The target is an EVE domain-containing protein from Bacillales.

Target sequence: MRNAYIINTNLTHNQNCEQQMLQQEKCAAYYSPWKHYISLIRPNDLVFLYSNGKGIIARGVATGIVETADYENNTEEEHYMKLSSFVQLDTPMEAAVITQTLREVDSEFSIKFNQTMIALPDLFASHLWRRITKEYINPSRPQTHSL

Starting minibinder: EEEEELERAGPRLVLVYLGMHGDEDPDDDELEAFLEKVADDFAGGKFSAAILAEYFRKAMRRFRREVRARQ

Every structure and binding outcome here is a computational prediction, and none comes from an assay.

## Round 1: R12→N/L15→A

In the binder's first helix, R12 touched the target's N3, while L15 nestled among target residues Y5, Y37 and M117 through A119. With R12→N/L15→A in place, predicted binding fell sharply, and the starting sequence remained the working design. No reliable complex emerged. Shrinking leucine probably emptied a hydrophobic contact, though either substitution could have contributed.

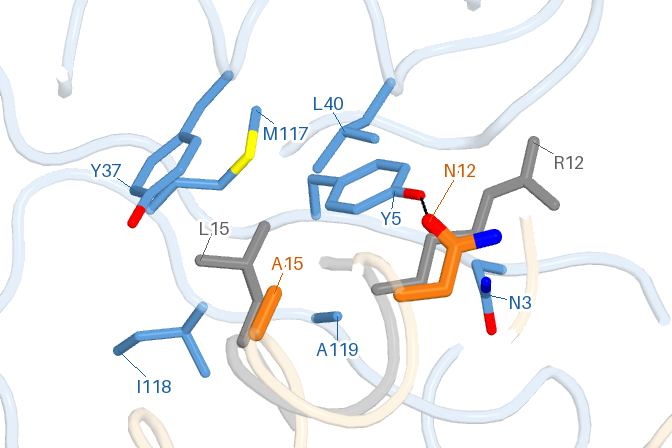
R12→N/L15→A near target N3, Y5, Y37 and M117, with old side chains gray, new ones orange and target residues blue. The close-ups each come from a single predicted structure, whose polar contacts are dashed; the text follows the consensus of the predictions, so the two can differ.

## Round 2: L15→I/G19→T/M20→F/K37→E

Besides L15, this round changed G19, hydrogen-bonded backbone to backbone with target K112; M20, resting on target F109; and K37, salt-bridged to target D106. The result was predicted to be a far poorer binder and was dropped. Its placement was uncertain. Glutamate could repel D106, and threonine might crowd the close backbone approach.

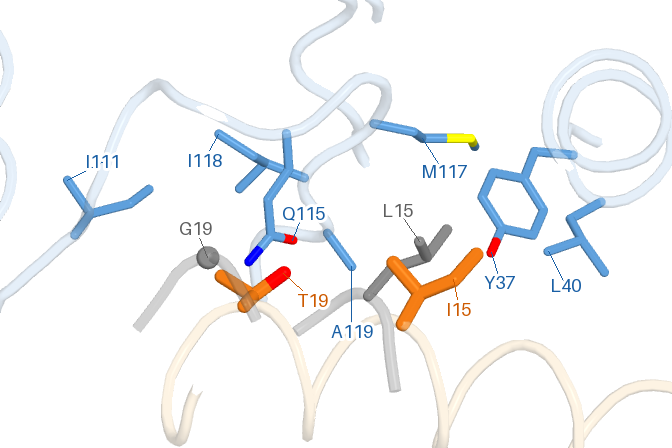
L15→I and G19→T near target Y37, I111 and M117.

## Round 3: R12→K

R12→K kept the positive charge on the binder residue touching target N3. The prediction placed it below the working design, which stayed. Lysine met target L40 instead of N3, a swap that does not clearly explain the decline.

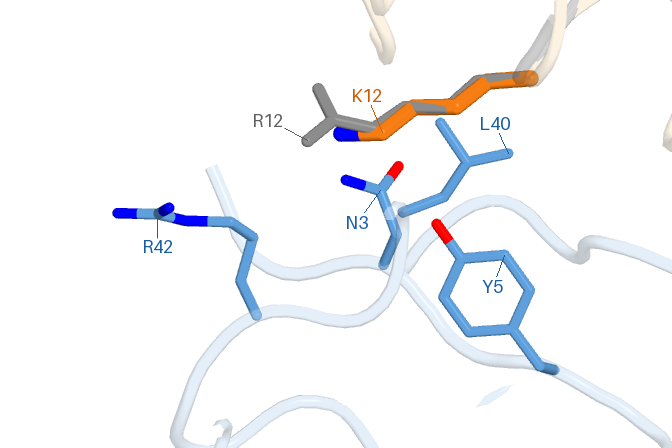
R12→K beside target N3, Y5 and L40.

## Round 4: K37→R/V38→Y

On the binder's second helix, K37 paired with target D106, while V38 had no consistent partner. With K37→R/V38→Y, the binder was expected to hold the target more tightly, and it became the working design.

Arginine kept the salt bridge. Tyrosine reached the target's F109 and F124 and hydrogen-bonded to D106. A ring tipped with a hydroxyl plausibly suits this spot, where aromatic residues lie beside an acid.

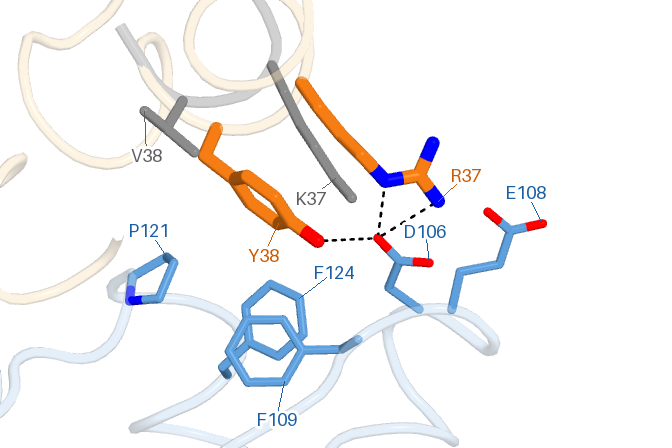
K37→R/V38→Y near target D106, F109 and F124.

## Round 5: R12→L/V16→T/L18→A/R70→H

The binder's R12 lay against target N3 and Y5, V16 against A119, and R70 against Y31, while L18 only grazed Q115. With all four replaced, predicted binding rose, and the set was carried forward.

L12 settled on target Y5 and L40, T16 hydrogen-bonded to the A119 backbone, and H70 moved to S32 and P33. A18 stayed marginal. Leucine's hydrophobic fit and threonine's added bond are both plausible gains, but neither was tested alone.

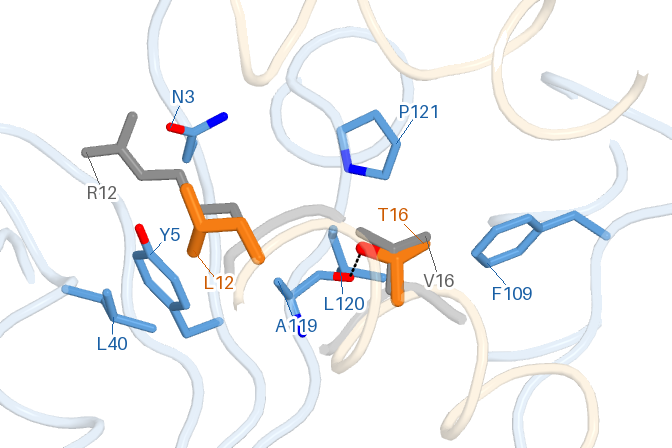
R12→L and V16→T near target Y5, L40 and A119.

## Round 6: L15→I/A18→N

Binder L15 contacted target Y37 and M117, and A18 skimmed Q115. L15→I/A18→N was predicted to make a poorer binder and was set aside. Isoleucine touched more of the target's strand and N18 made a backbone hydrogen bond with Q115, but the binder's T16 lost its bond to A119. Branching close to the backbone may have nudged the helix.

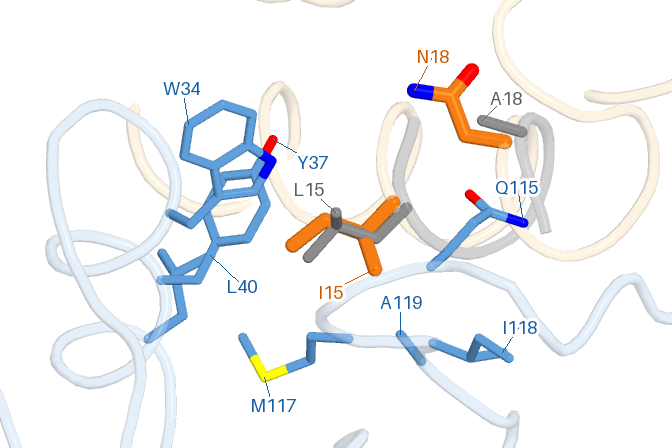
L15→I/A18→N near target Y37, Q115 and M117.

## Round 7: R8→W/G22→A/R37→W/D41→N

Binder R8 hydrogen-bonded to the target's L40 backbone, R37 paired with D106 and E108, D41 contacted N3 and P121, and loop residue G22 brushed K112. The four substitutions landed far below the working design in the predictions and were discarded. The complex could not be modelled reliably, perhaps because tryptophans cannot replace the arginines' polar interactions.

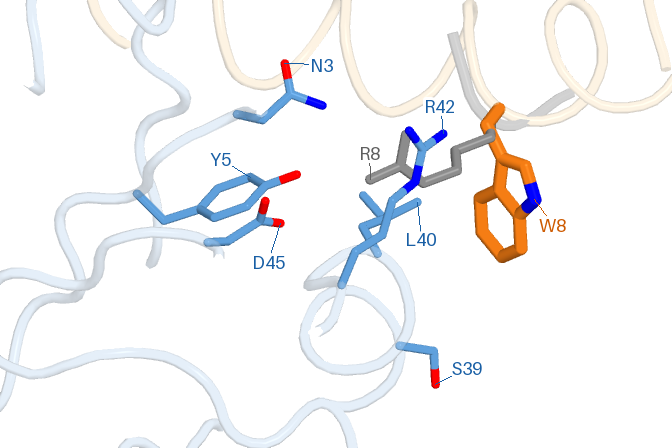
R8→W near target L40, R42 and D45.

## Round 8: Y38→I

Binder Y38 bonded to target D106 and lay against F109, P121 and F124. With Y38→I, the binder was expected to bind far more weakly, so tyrosine stayed. Isoleucine made no lasting contact. Being hydrophobic was apparently not enough without tyrosine's reach and hydroxyl.

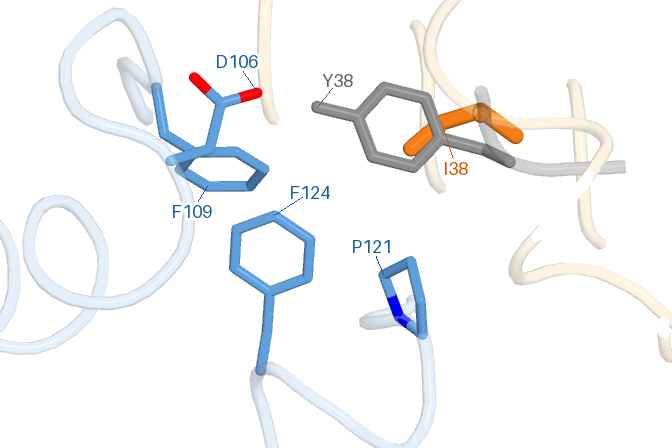
Y38→I facing target D106, F109, P121 and F124.

## Round 9: G10→A/D41→E/A43→P/V67→E

Binder G10 and A43 had no regular partners, D41 met target N3 and P121, and V67 sat on target P33 and W34. With these substitutions, computed binding dropped steeply, and none was kept. E41 lacked the backbone bond to N3, and E67 hardly reached its neighbours. Proline may have distorted the second helix, while glutamate seems poorly matched to a proline and tryptophan surface.

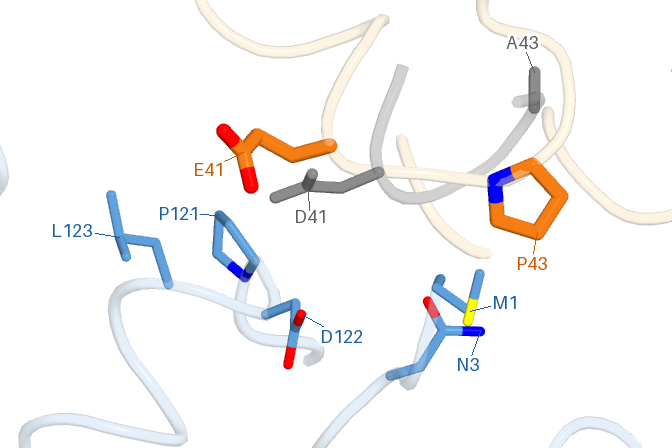
D41→E and A43→P near target N3 and P121.

## Round 10: F63→I

In the binder's third helix, F63 leaned on target W34 and Y37. F63→I was predicted to leave a much poorer binder, so phenylalanine remained. Isoleucine kept Y37 but lost W34, suggesting that the broad ring was needed to span both aromatics.

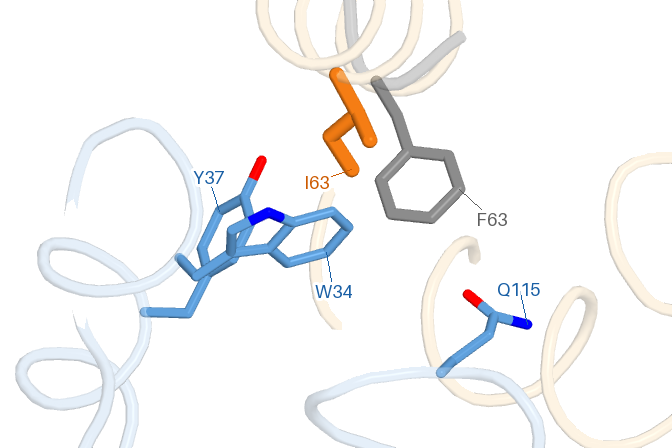
F63→I beside target W34 and Y37.

## Round 11: A18→E/G19→D/F63→Y/V67→T

Binder A18 and G19 sat by target Q115 and K112, with F63 and V67 against the target's W34 patch. Modelling put this variant well beneath the working design, and it went no further. No dependable binding position was found. Crowding at glycine or extra polarity near W34 could be responsible.

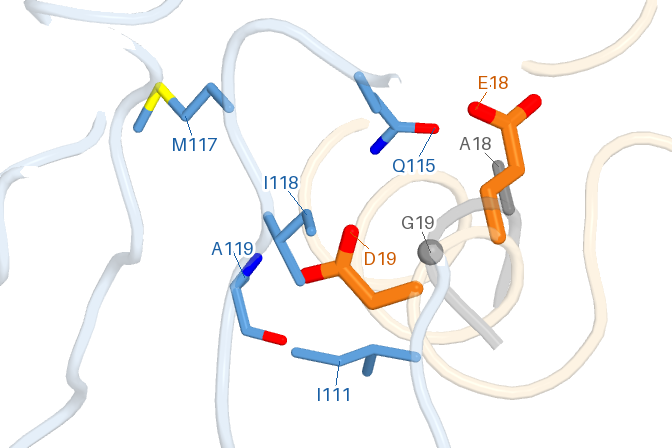
A18→E and G19→D near target I111, Q115 and M117, with the variant laid onto the earlier design's pose.

## Round 12: R37→N/E66→F

Binder R37 bridged target D106 and E108, and E66 touched target P33. With R37→N/E66→F, weaker binding was expected, and the pair was dropped. F66 still touched P33, but the short, neutral N37 held no partner. The missing salt bridges are the likeliest cause.

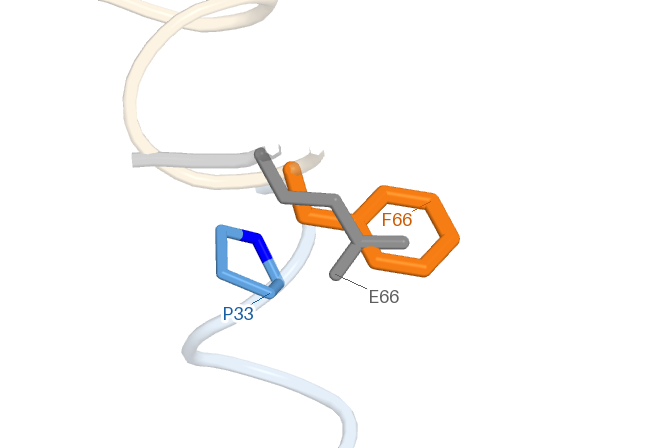
E66→F beside target P33.

## Round 13: E1→S/F42→Y

The binder's terminal E1 made no persistent contact, while F42 lay against target N3 and A119 through P121. With E1→S/F42→Y, predicted binding improved, giving a new working design. S1 stayed unengaged, and Y42 added a hydrogen bond to the target's L120 backbone. That bond may have helped, although the two substitutions were not separated.

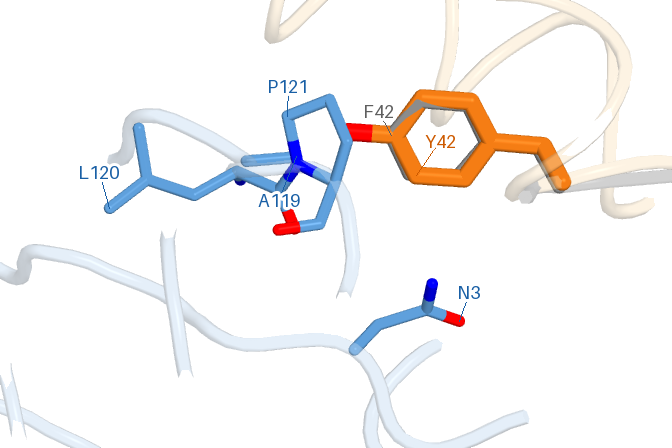
F42→Y near target N3, L120 and P121.

## Round 14: L12→F/L15→M

Binder L12 rested on target Y5 and L40, and L15 on Y37, M117 and A119. L12→F/L15→M was predicted to bind less well and was not retained. F12 spread toward target N3 and P121, and M15 picked up L40, but the binder's R8 lost its hydrogen bonds to Y5 and L40. The added bulk may have displaced the helix.

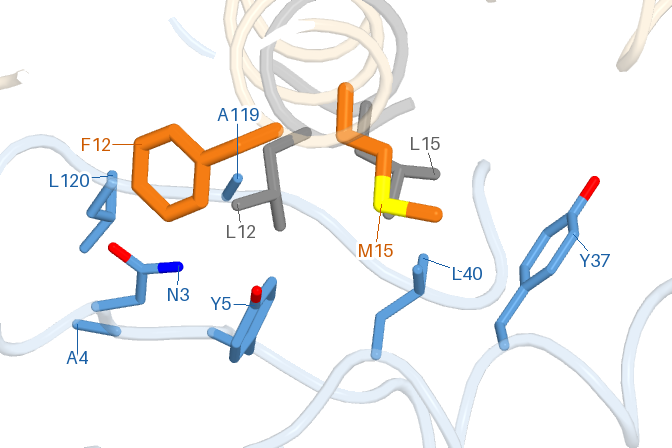
L12→F/L15→M near target Y5, Y37, L40 and A119.

## Round 15: R8→H/G19→Q/Y42→D/H70→F

All four binder residues made hydrogen bonds: R8 to target Y5 and L40, G19 to K112, Y42 to L120, and H70 to S32. R8 also paired with target D45. The predictions ranked the variant far below the working design, which stood. With no trustworthy complex to inspect, the loss cannot be pinned on any one substitution.

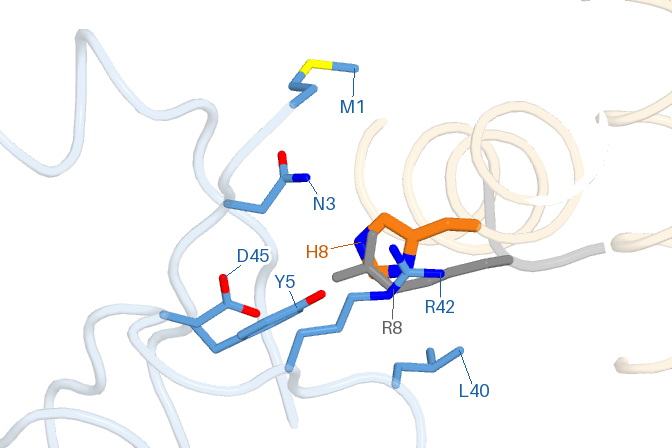
R8→H near target Y5, L40 and D45.

## Round 16: L15→F/A18→N/F63→Q/V67→Q

Binder L15 and A18 faced the target around M117 and Q115, while F63 and V67 covered W34. With these replaced, the binder was expected to grip less firmly, and the set was dropped. F15 broadened its contacts, N18 made a backbone bond with Q115, and Q67 kept W34, but Q63 only brushed Y37. Losing that ring probably hurt, as in round 10.

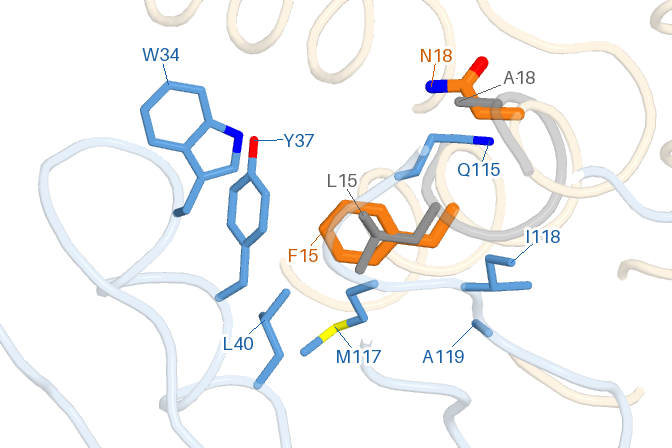
L15→F and A18→N near target Y37, Q115 and M117.

## Round 17: Y38→V

Y38→V restored the binder's original residue where tyrosine engaged target D106, F109 and F124. Predicted binding fell, so Y38 stayed. Valine reached only P121, supporting tyrosine's part in the round 4 gain. The contacts do not explain why isoleucine had cost more.

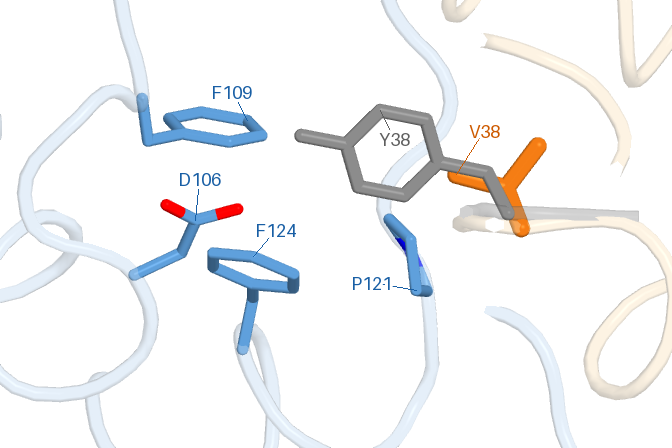
Y38→V facing target D106, F109, P121 and F124.

## Round 18: T16→Y/M20→E

Binder T16 hydrogen-bonded to the target's A119 backbone, and M20 covered target F109. T16→Y/M20→E was predicted to give a far weaker binder and was discarded. Y16 bonded to N3 instead, E20 left F109, and the binder's R8 lost Y5 and D45. Both a bulky ring shifting the helix and a charge replacing a hydrophobic contact may have contributed.

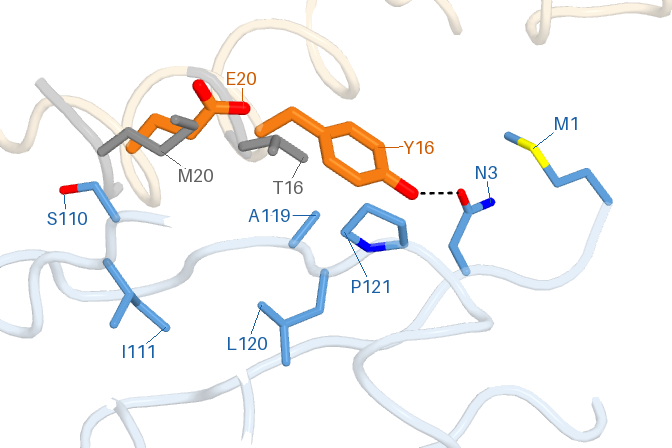
T16→Y/M20→E near target N3, S110 and A119.

## Round 19: Y42→I

Binder Y42 contacted target N3, L120 and P121, hydrogen-bonding to the L120 backbone. The prediction placed Y42→I above the working design, and it was kept.

Isoleucine gave up L120 but retained P121 and made a backbone hydrogen bond with N3. Binder D41 gained a backbone bond to target D122, and binder E5 a salt bridge to target R42. The smaller side chain may have let the helix settle closer, making tyrosine's bond dispensable.

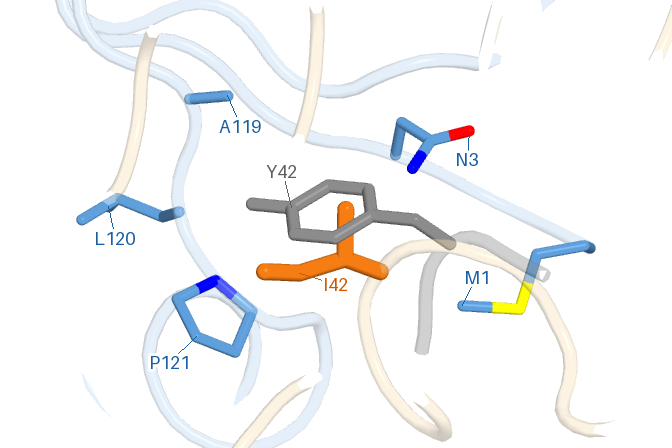
Y42→I near target N3, L120 and P121.

## What this target wants

The best design combined substitutions from rounds 4, 5, 13 and 19. It was predicted to bind far better than the start, with a confidently modelled interface.

Final sequence: SEEEELERAGPLLVLTYAGMHGDEDPDDDELEAFLERYADDIAGGKFSAAILAEYFRKAMRRFRREVRAHQ

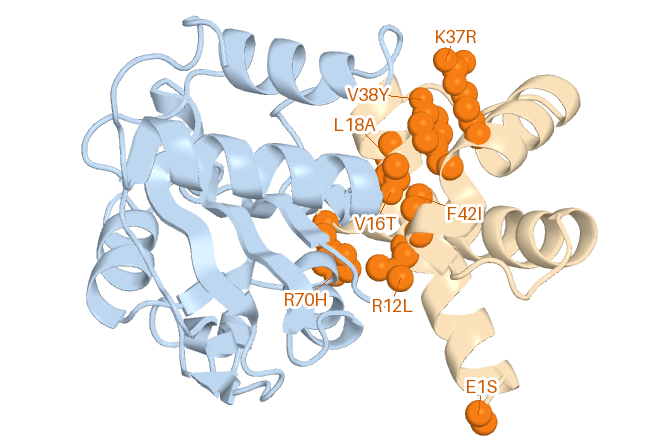
The final complex, with the target pale blue, the binder pale orange and side chains that differ from the start as orange spheres.

On the binder's first helix, the predictions favor arginine at 8 for target Y5, L40 and D45, leucines at 12 and 15 for the hydrophobic surface around L40, Y37 and M117, threonine at 16 for the A119 backbone, and methionine at 20 for F109. They also favor glycine at 19, as every variant replacing it lacked a reliable complex. These preferences come from grouped substitutions and are tentative.

The clearest evidence lies on the other two helices, where the predictions favor tyrosine at 38 for target D106, F109 and F124, compact isoleucine at 42 against P121, and phenylalanine at 63 across W34 and Y37. A positive residue at 37 appears to suit the acidic D106 and E108.

The predictions argue against shortening the aromatics at 38 and 63 and, less directly, against crowding the first helix, putting proline in the second, or placing charges on hydrophobic patches. Touching more of the target did not by itself improve predicted binding, particularly when existing hydrogen bonds were lost.